Biochemist: The target is an antibiotic biosynthesis monooxygenase from Euzebyales, possibly just one domain of it: MAFGRIVFYPGGTEAQYQAVIDEIGPAFSDVPERIFHTAGASDGGWLMVIIWTSKEAFQRWAQEHIVPAHQRAGERGWQSQPETTDFETLHVLT

The starting nanobody is: QVQLAESGGGLVQAGGSLRLSCAASGRTSSIGRMGWFRQAPGKERDFVAGIWWFDGSPYYADSVKGRFTITRDNYKNTLYLQMDSLKPEDTAVYYCKGVVSRRRRGELYDVWGQGTLVTVSS

A model of the two together, with the target as the first chain:
């Protein structure tokens, strides 16, 4: 079983998403524990769906890379609290 | 609505310290970020420090890093700015800002306090 998360940022924008990704830098690519990542604009905000080999692997990577990157992005990053839904995925087709 | 009220400004000598407070009231569960901005006479309002309300992660303008500390108290819905090693260049009106969700999903707006004056004498 793999770990899934849906994340929605009310009022979130492509620019805010890109600002955080830019601050993560090369570490964003080539992550063996990442199975799936998609992101885009949706109904008044920014929606992401991620699938990782485990929640622990994602949390470790997020602590190491996302948290510091978001702090470096500062005011360019997310402005709202995210809405999250976690799920256990049985079946992933791409 | 969300309302913000700053306090703690005053006159202090260079090298001194002050602690600013910003009390939030109203629909405070809709706050995503809070922060401090300042405006010196004849200048634009500049970013000082912010905090992402979700997890309390702080971030700072380069000019105040290591001297200022932003914190929050979720029970009191209050944002603090501890200002140490103050310089005359820190003299400004300090404003608290909150980024707030409207009831309709996806709409955000800024809320500002009235400001509190900080004067740092040499």
């Amino acid at each position: 079983m793999a770990f899934g998360r849906i994340v929605f940022y009310p009022g979130g924008t492509e620019a805010q998403y890109q600002a955080v990704i830019d601050e993560i830098g090369p570490a964003f690519s080539d992550v063996p524990e990442r199975i799936f990542h998609t992101a885009g604009a949706s109904d008044g905000g920014w929606l992401m769906v991620i699938i990782w080999t485990s929640k622990e692997a994602f949390q470790r990577w997020a602590q190491e890379h996302i948290v510091p990157a978001h702090q470096r992005a500062g005011e360019r990053g997310w402005q709202s609290q995210p809405e999250t839904t976690d799920f256990e995925t049985l079946h992933v087709l791409t | 609505q969300v309302q913000l009220a700053e306090s703690g400004g005053g006159l202090v000598q260079a090298g001194g310290s002050l602690r600013l407070s910003c009390a939030a009231s109203g629909r405070t569960s809709s706050i995503g970020r809070m922060g401090w901005f300042r405006q010196a006479p004849g200048k634009e309002r500049d970013f000082v420090a912010g905090i992402w309300w979700f997890d309390g992660s702080p971030y700072y303008a380069d000019s105040v890093k290591g001297r200022f500390t932003i914190t929050r108290d979720n029970y009191k819905n209050t944002l603090y700015l501890q200002m140490d090693s103050l310089k005359p260049e820190d003299t400004a009106v300090y404003y608290c800002k909150g980024v707030v969700s409207r009831r309709r999903r996806g709409e955000l707006y800024d809320v500002w306090g009235q400001g509190t004056l900080v004067t740092v004498s040499s």

With each chain numbered sequentially, how does it sit?

Structural biologist: All structures and binding outcomes here are computed, not measured. The binder's CDR1 and CDR2 lie along the target's helix at H70 and Q71 and the following loop, G74 to P82. Framework F47 meets target E75, while CDR3 reaches target G11, S80 and E83. This design is our first reference, the best so far against which each trial is judged.

Biochemist: Take the binder swap G106->R. Is predicted binding stronger or weaker?

Structural biologist: Weaker. G106, in CDR3, only grazes target P10, G11 and G44, and the arginine variant cannot be placed reliably. A long, charged side chain may be hard to accommodate there.

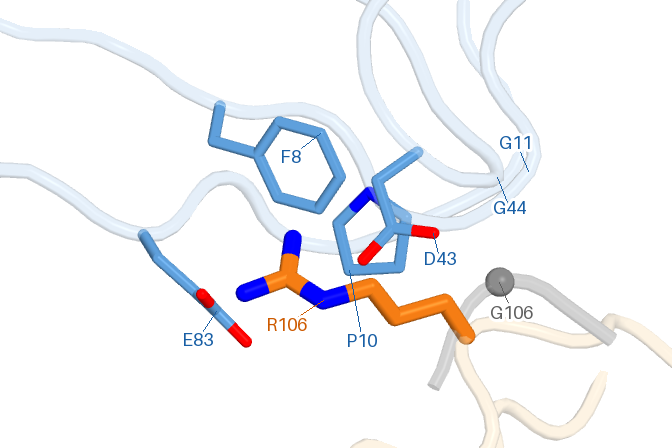
G106->R near target P10, G11 and G44, with the old side chain gray, the new one orange and target residues blue. The close-ups each come from a single predicted structure, whose polar contacts are dashed; the text follows the consensus of the predictions, so the two can differ.

Biochemist: Is G32->Y predicted to be a stronger binder?

Structural biologist: No, far weaker. This CDR1 glycine skims target Q79, S80 and Q81. With tyrosine the binding mode becomes uncertain, perhaps because a rigid ring crowds that loop.

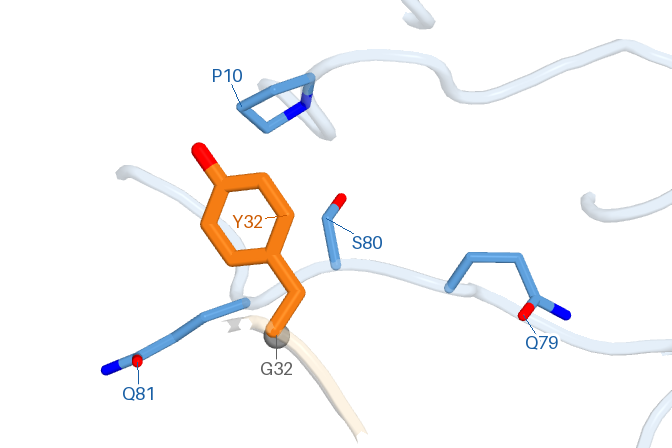
G32->Y beside target Q79, S80 and Q81.

Biochemist: True or false: R105->W would boost predicted affinity.

Structural biologist: False; it goes down. R105 in CDR3 forms a salt bridge with target E83, whereas tryptophan merely brushes target D43 and G44. Losing the charge pair is the likely cost.

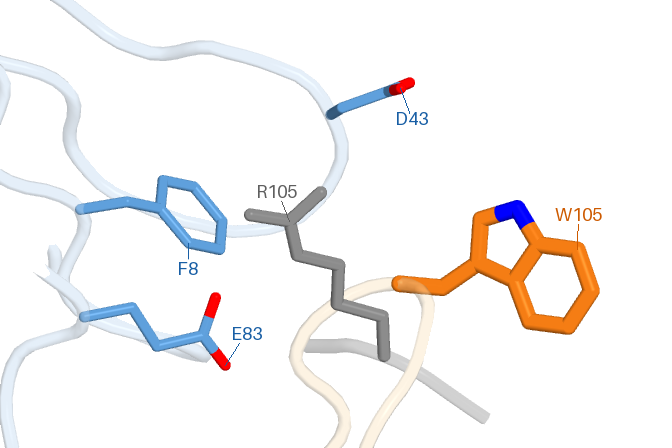
R105->W with target F8, D43 and E83.

Biochemist: Is the predicted effect of I31->N on affinity positive, negative or null?

Structural biologist: Strongly negative, with no dependable pose. I31 in CDR1 hydrogen-bonds to target Q81 through its backbone, which asparagine could also do, so the contacts don't explain this.

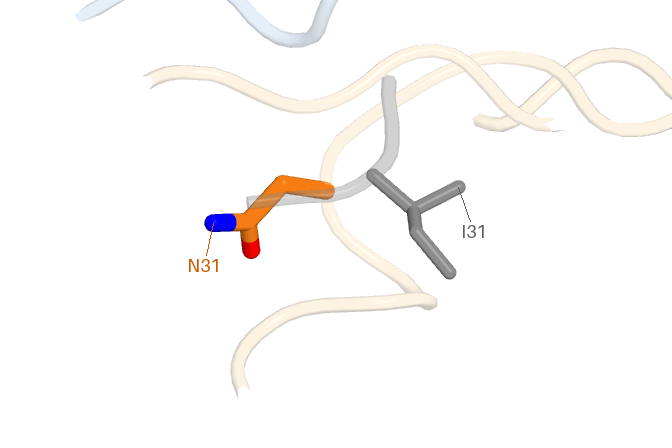
I31->N, with no target residue close enough to be drawn.

Biochemist: Is G32->L + F54->M + P58->R + G106->E expected to bind more or less avidly than the reference?

Structural biologist: Far less avidly, and its placement is unresolved. Besides replacing both glycines, it alters CDR2, where F54 rests against target Q81 and P82 and the backbone of P58 bonds to target Q71. No single swap can be blamed.

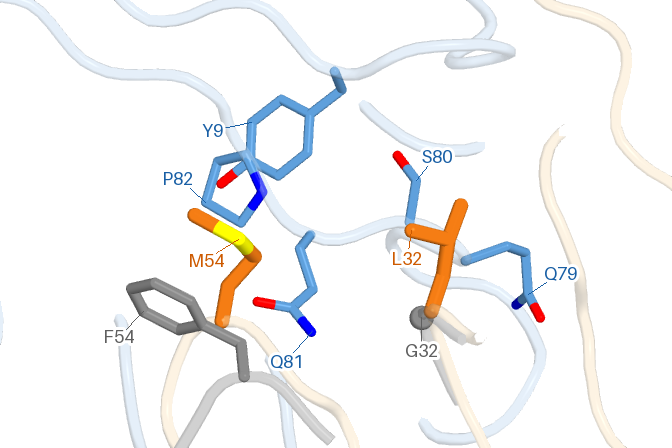
F54->M + G32->L, laid onto the reference pose, near target Q79, S80, Q81 and P82.

Biochemist: Stronger or weaker in the prediction for R33->D + W52->M?

Structural biologist: Much weaker. R33 in CDR1 hydrogen-bonds to target H70 and the backbone of G74 and W78, while W52 in CDR2 covers target H70 and P82. No trustworthy pose remains. Aspartate cannot donate those bonds and methionine has no ring, so either could matter.

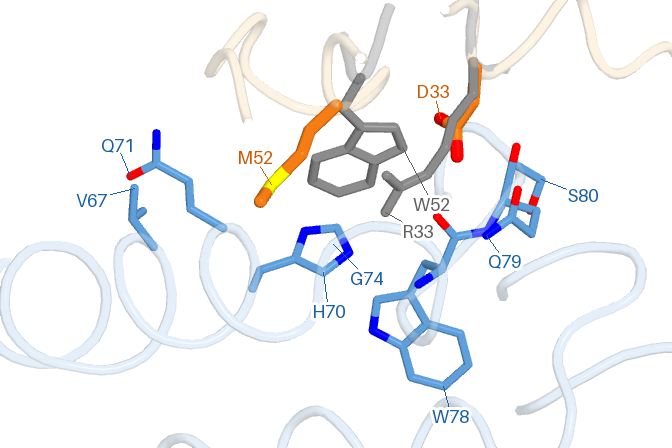
W52->M + R33->D, laid onto the reference pose, near target H70, G74, W78 and Q79.

Biochemist: Does G32->R + R33->E give a stronger modelled binder?

Structural biologist: No, a far weaker one, again without a settled pose. An acid at binder position 33 would face backbone carbonyls and nearby target E75, which is plausibly unfavorable. But both acidic trials include another swap, here arginine beside the target loop.

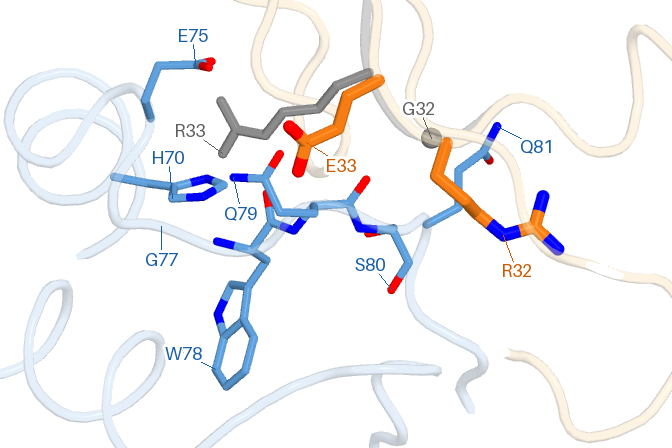
R33->E + G32->R, laid onto the reference pose, near target E75, W78, Q79 and S80.

Biochemist: True or false: R33->K + F54->W raises predicted affinity.

Structural biologist: True, it goes up. Lysine trades arginine's hydrogen bonds for a salt bridge with target E75 and a hydrogen bond to Q79. Tryptophan keeps phenylalanine's contacts with target Q81 and P82 and extends to H70 and S80. Charge pairing and broader coverage could each help. Both swaps enter the reference.

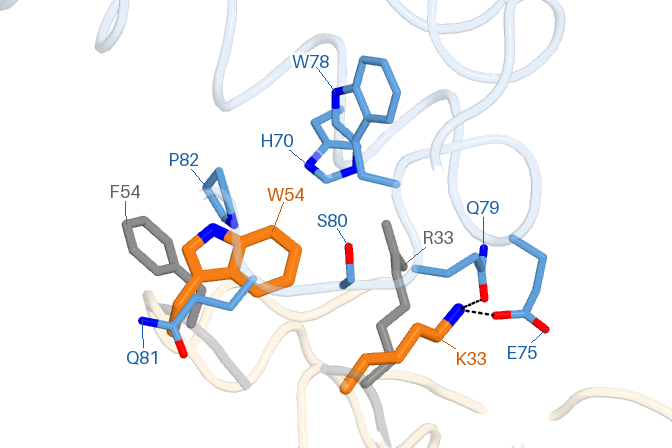
R33->K + F54->W with target H70, E75, Q79, S80, Q81 and P82.

Biochemist: Is K33->T positive, negative or null for computed affinity?

Structural biologist: Negative. Threonine still bonds to target Q79, but the salt bridge with E75 is gone. Binder F37 now touches E75, yet hydrogen bonds from binder P58 to Q71 and Y59 to E75 disappear. A long, positive side chain seems better suited here.

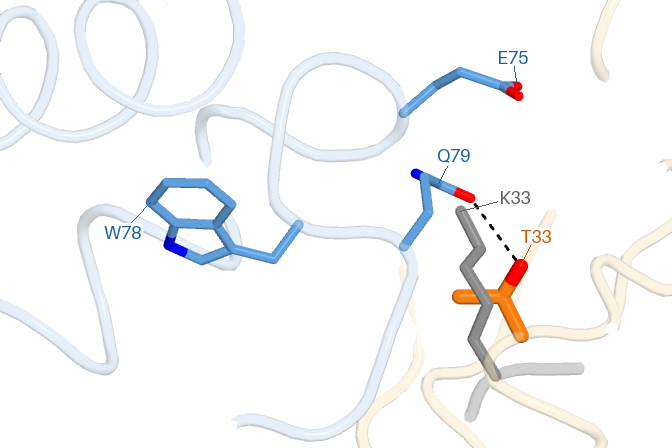
K33->T with target E75, W78 and Q79.

Biochemist: Would G32->Q + K33->T + S57->G + G106->S bind more or less avidly, as modelled?

Structural biologist: About equally, so the reference stays. T33 again lacks the salt bridge, and G57 gives up serine's faint contact with the target helix. However, Q32 leans on target S80 and bonds to the backbone of Q81, while S106 bonds to the backbone of target D43. These gains may offset the threonine, and evidently neither 32 nor 106 has to be glycine.

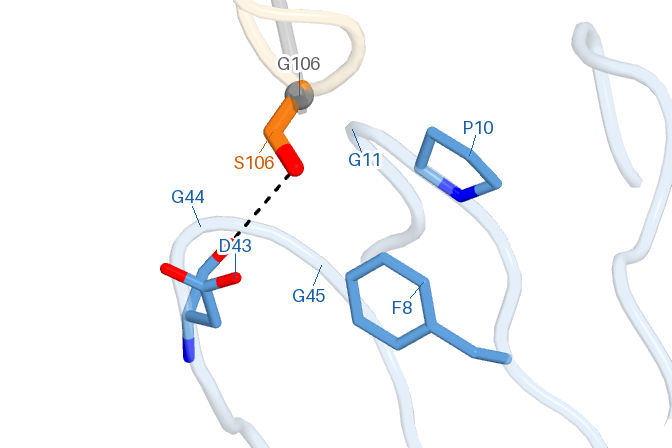
G106->S near target P10, G11, D43 and G44.

Biochemist: For W52->Q, is computed binding stronger or weaker?

Structural biologist: Weaker. In this reference, W52 lies against target H70, Q71 and G74 and bonds to the backbone of W78. Glutamine hardly reaches H70 and W78, and binder K33 shifts from E75 and Q79 to the target backbone. Polarity alone apparently cannot replace the ring.

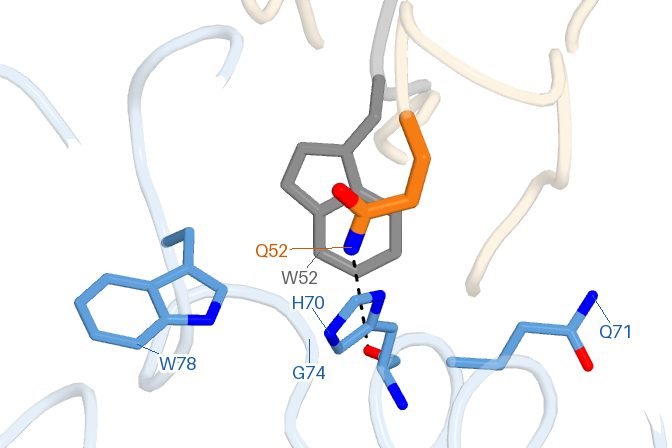
W52->Q with target H70, Q71, G74 and W78.

Biochemist: Is Y59->V + R105->Y expected to be a stronger binder?

Structural biologist: No, far weaker, with no reliable docking. Y59 in CDR2 spans target Q71, G74 and E75 and hydrogen-bonds to E75. R105 touches target F8 and pairs with E83. Valine lacks the reach and hydroxyl, and tyrosine lacks the charge, so both may contribute.

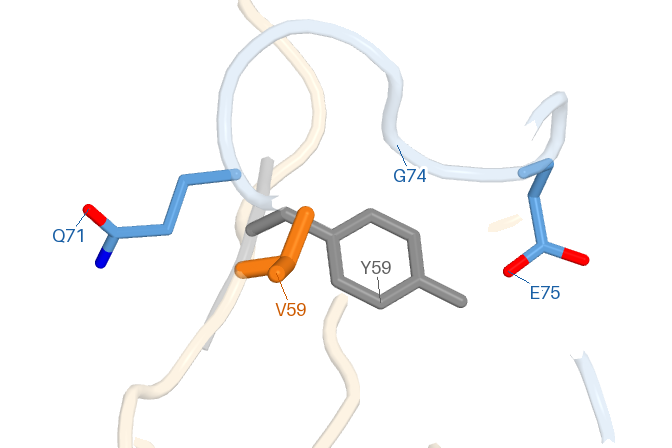
Y59->V with target Q71, G74 and E75.

Biochemist: True or false: L108->P improves modelled affinity.

Structural biologist: False; it falls sharply. L108 in CDR3 nestles against target G11 and S80, while the proline variant finds no convincing position. Proline may lose that contact or distort CDR3.

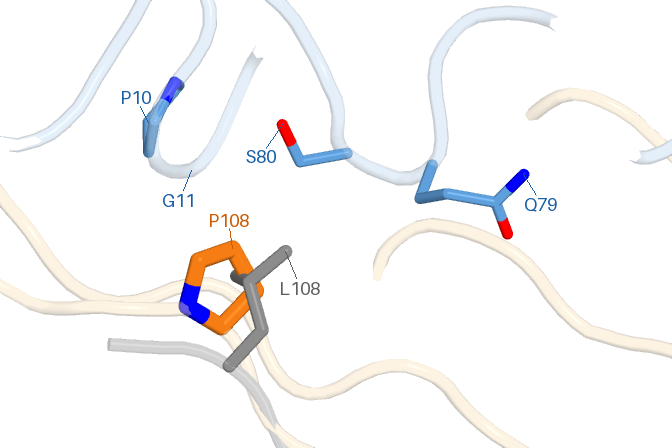
L108->P near target P10, G11, Q79 and S80.

Biochemist: Positive, negative or null for the predicted affinity of Y59->R?

Structural biologist: Strongly negative, and the pose becomes uncertain. Arginine could in principle pair with target E75, but tyrosine's flat ring against Q71, G74 and E75 appears to matter more than added charge.

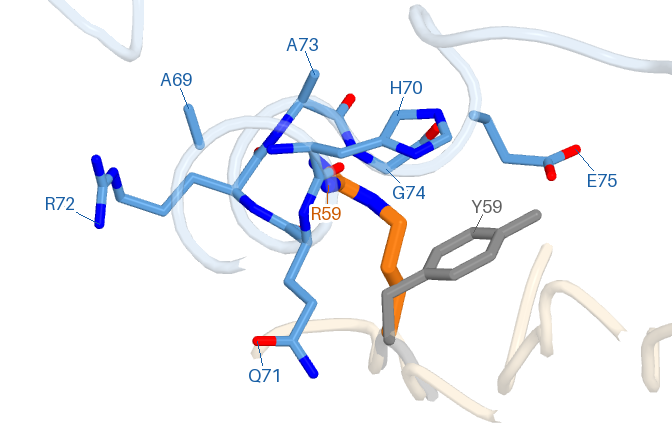
Y59->R, laid onto the reference pose, near target Q71, G74 and E75.

Biochemist: Is W52->F + R105->S predicted to bind more or less avidly?

Structural biologist: Less avidly. Phenylalanine retains only target H70 among tryptophan's partners and cannot hydrogen-bond to W78. Serine loses target F8 and E83. Since replacing R105 alone is already costly, the phenylalanine's share is unclear.

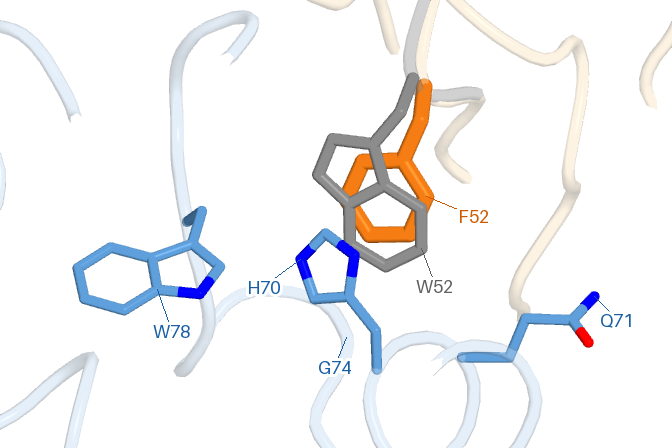
W52->F with target H70, Q71, G74 and W78.

Biochemist: And W52->Y: stronger or weaker predicted binding?

Structural biologist: Stronger, and it becomes the reference. Tyrosine keeps a ring against target H70 and exchanges the bond to W78 for hydrogen bonds to the backbone of H70 and G74. Binder K33 moves to the backbone of target G74 and W78, and binder K97 pairs with E75. Those shifts also accompany glutamine at 52, so the likelier advantage is a ring with a well-placed hydroxyl.

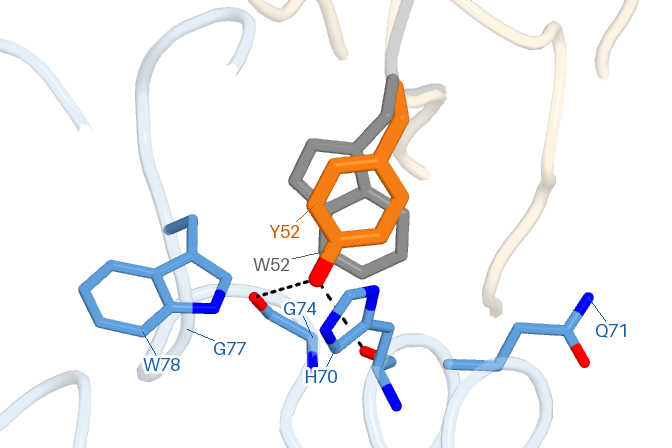
W52->Y with target H70, Q71, G74 and W78.

Biochemist: Is D55->N + S57->I + S101->T + Y109->D a stronger binder in the prediction?

Structural biologist: Yes, stronger, and all four swaps carry forward. In CDR2, I57 keeps serine's contact with target Q71 and adds V67, a natural hydrophobic partner. N55 newly grazes target H70. In CDR3, T101 just reaches target S80, L108 loses it, and position 109 makes no lasting contact before or after. Isoleucine is the plausible contributor, but no trial isolates it.

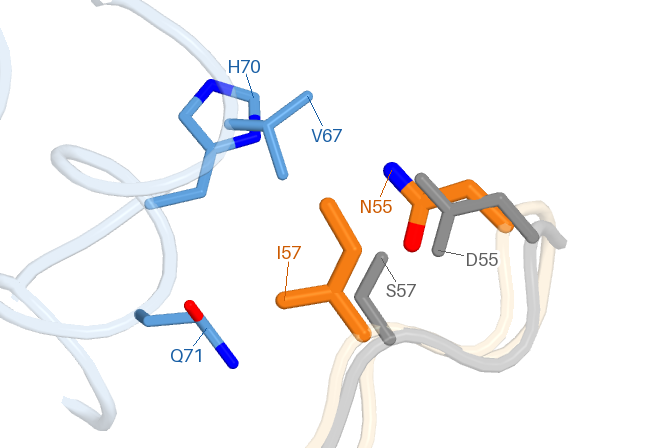
S57->I + D55->N with target V67, H70 and Q71.

Biochemist: True or false: V99->A + L108->F boosts computed affinity.

Structural biologist: False; it drops steeply. Position 99 in CDR3 only skirts target Q79 either way, while F108 keeps target G11 and adds Q79 and S80. Binder K33 and W54 gain contacts too, so the contacts don't explain the loss.

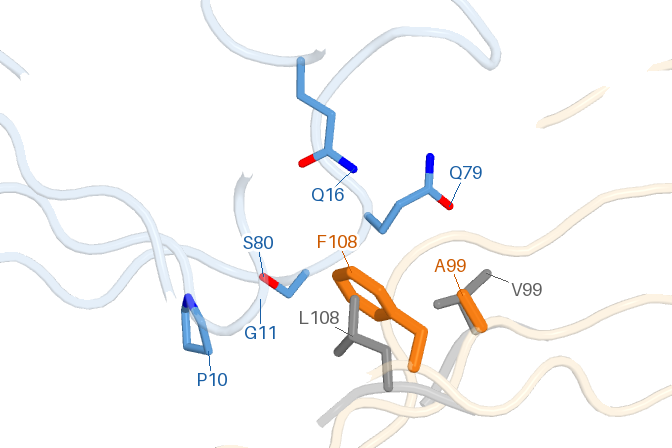
L108->F + V99->A near target G11, Q79 and S80.

Biochemist: Which design is best overall?

Structural biologist: The one carrying R33->K + W52->Y + F54->W + D55->N + S57->I + S101->T + Y109->D. It is predicted to bind far better than the start, with a confidently modelled interface: QVQLAESGGGLVQAGGSLRLSCAASGRTSSIGKMGWFRQAPGKERDFVAGIYWWNGIPYYADSVKGRFTITRDNYKNTLYLQMDSLKPEDTAVYYCKGVVTRRRRGELDDVWGQGTLVTVSS

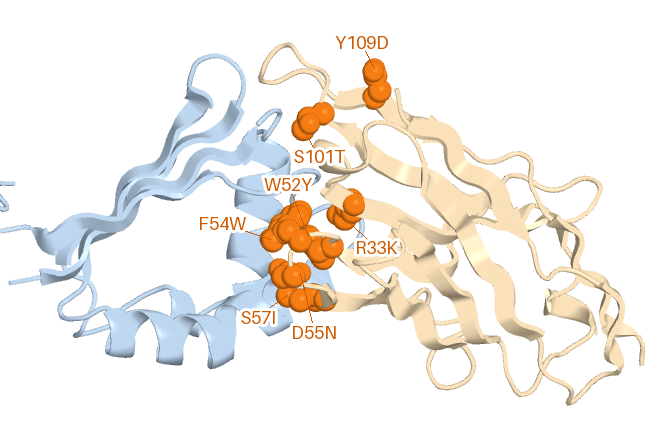
The final complex, with the target pale blue, the binder pale orange and side chains that differ from the start as orange spheres.

Biochemist: What does this target want from a binder?

Structural biologist: The predictions favor aromatic CDR2 side chains along its helix and adjoining loop. Binder Y52 covers target H70 and bonds to exposed backbone, W54 lies over target S80 to P82, and Y59, alongside F47, meets target E75. Binder P58 bonds to target Q71 through its backbone, and a hydrophobic residue at 57 appears to suit target V67.

They also favor positive charge at two binder positions: lysine at 33, facing the backbone of target G74 and W78, and arginine at 105, pairing with target E83. Leucine at 108 holds against target G11, and isoleucine is best kept at 31.

The swaps to avoid are those that remove the ring at 52 or 59 or the charge at 105, along with asparagine at 31, tyrosine at 32, arginine at 106 and proline at 108. Acids at 33 and phenylalanine at 108 also look unfavorable, though they appear only alongside other swaps.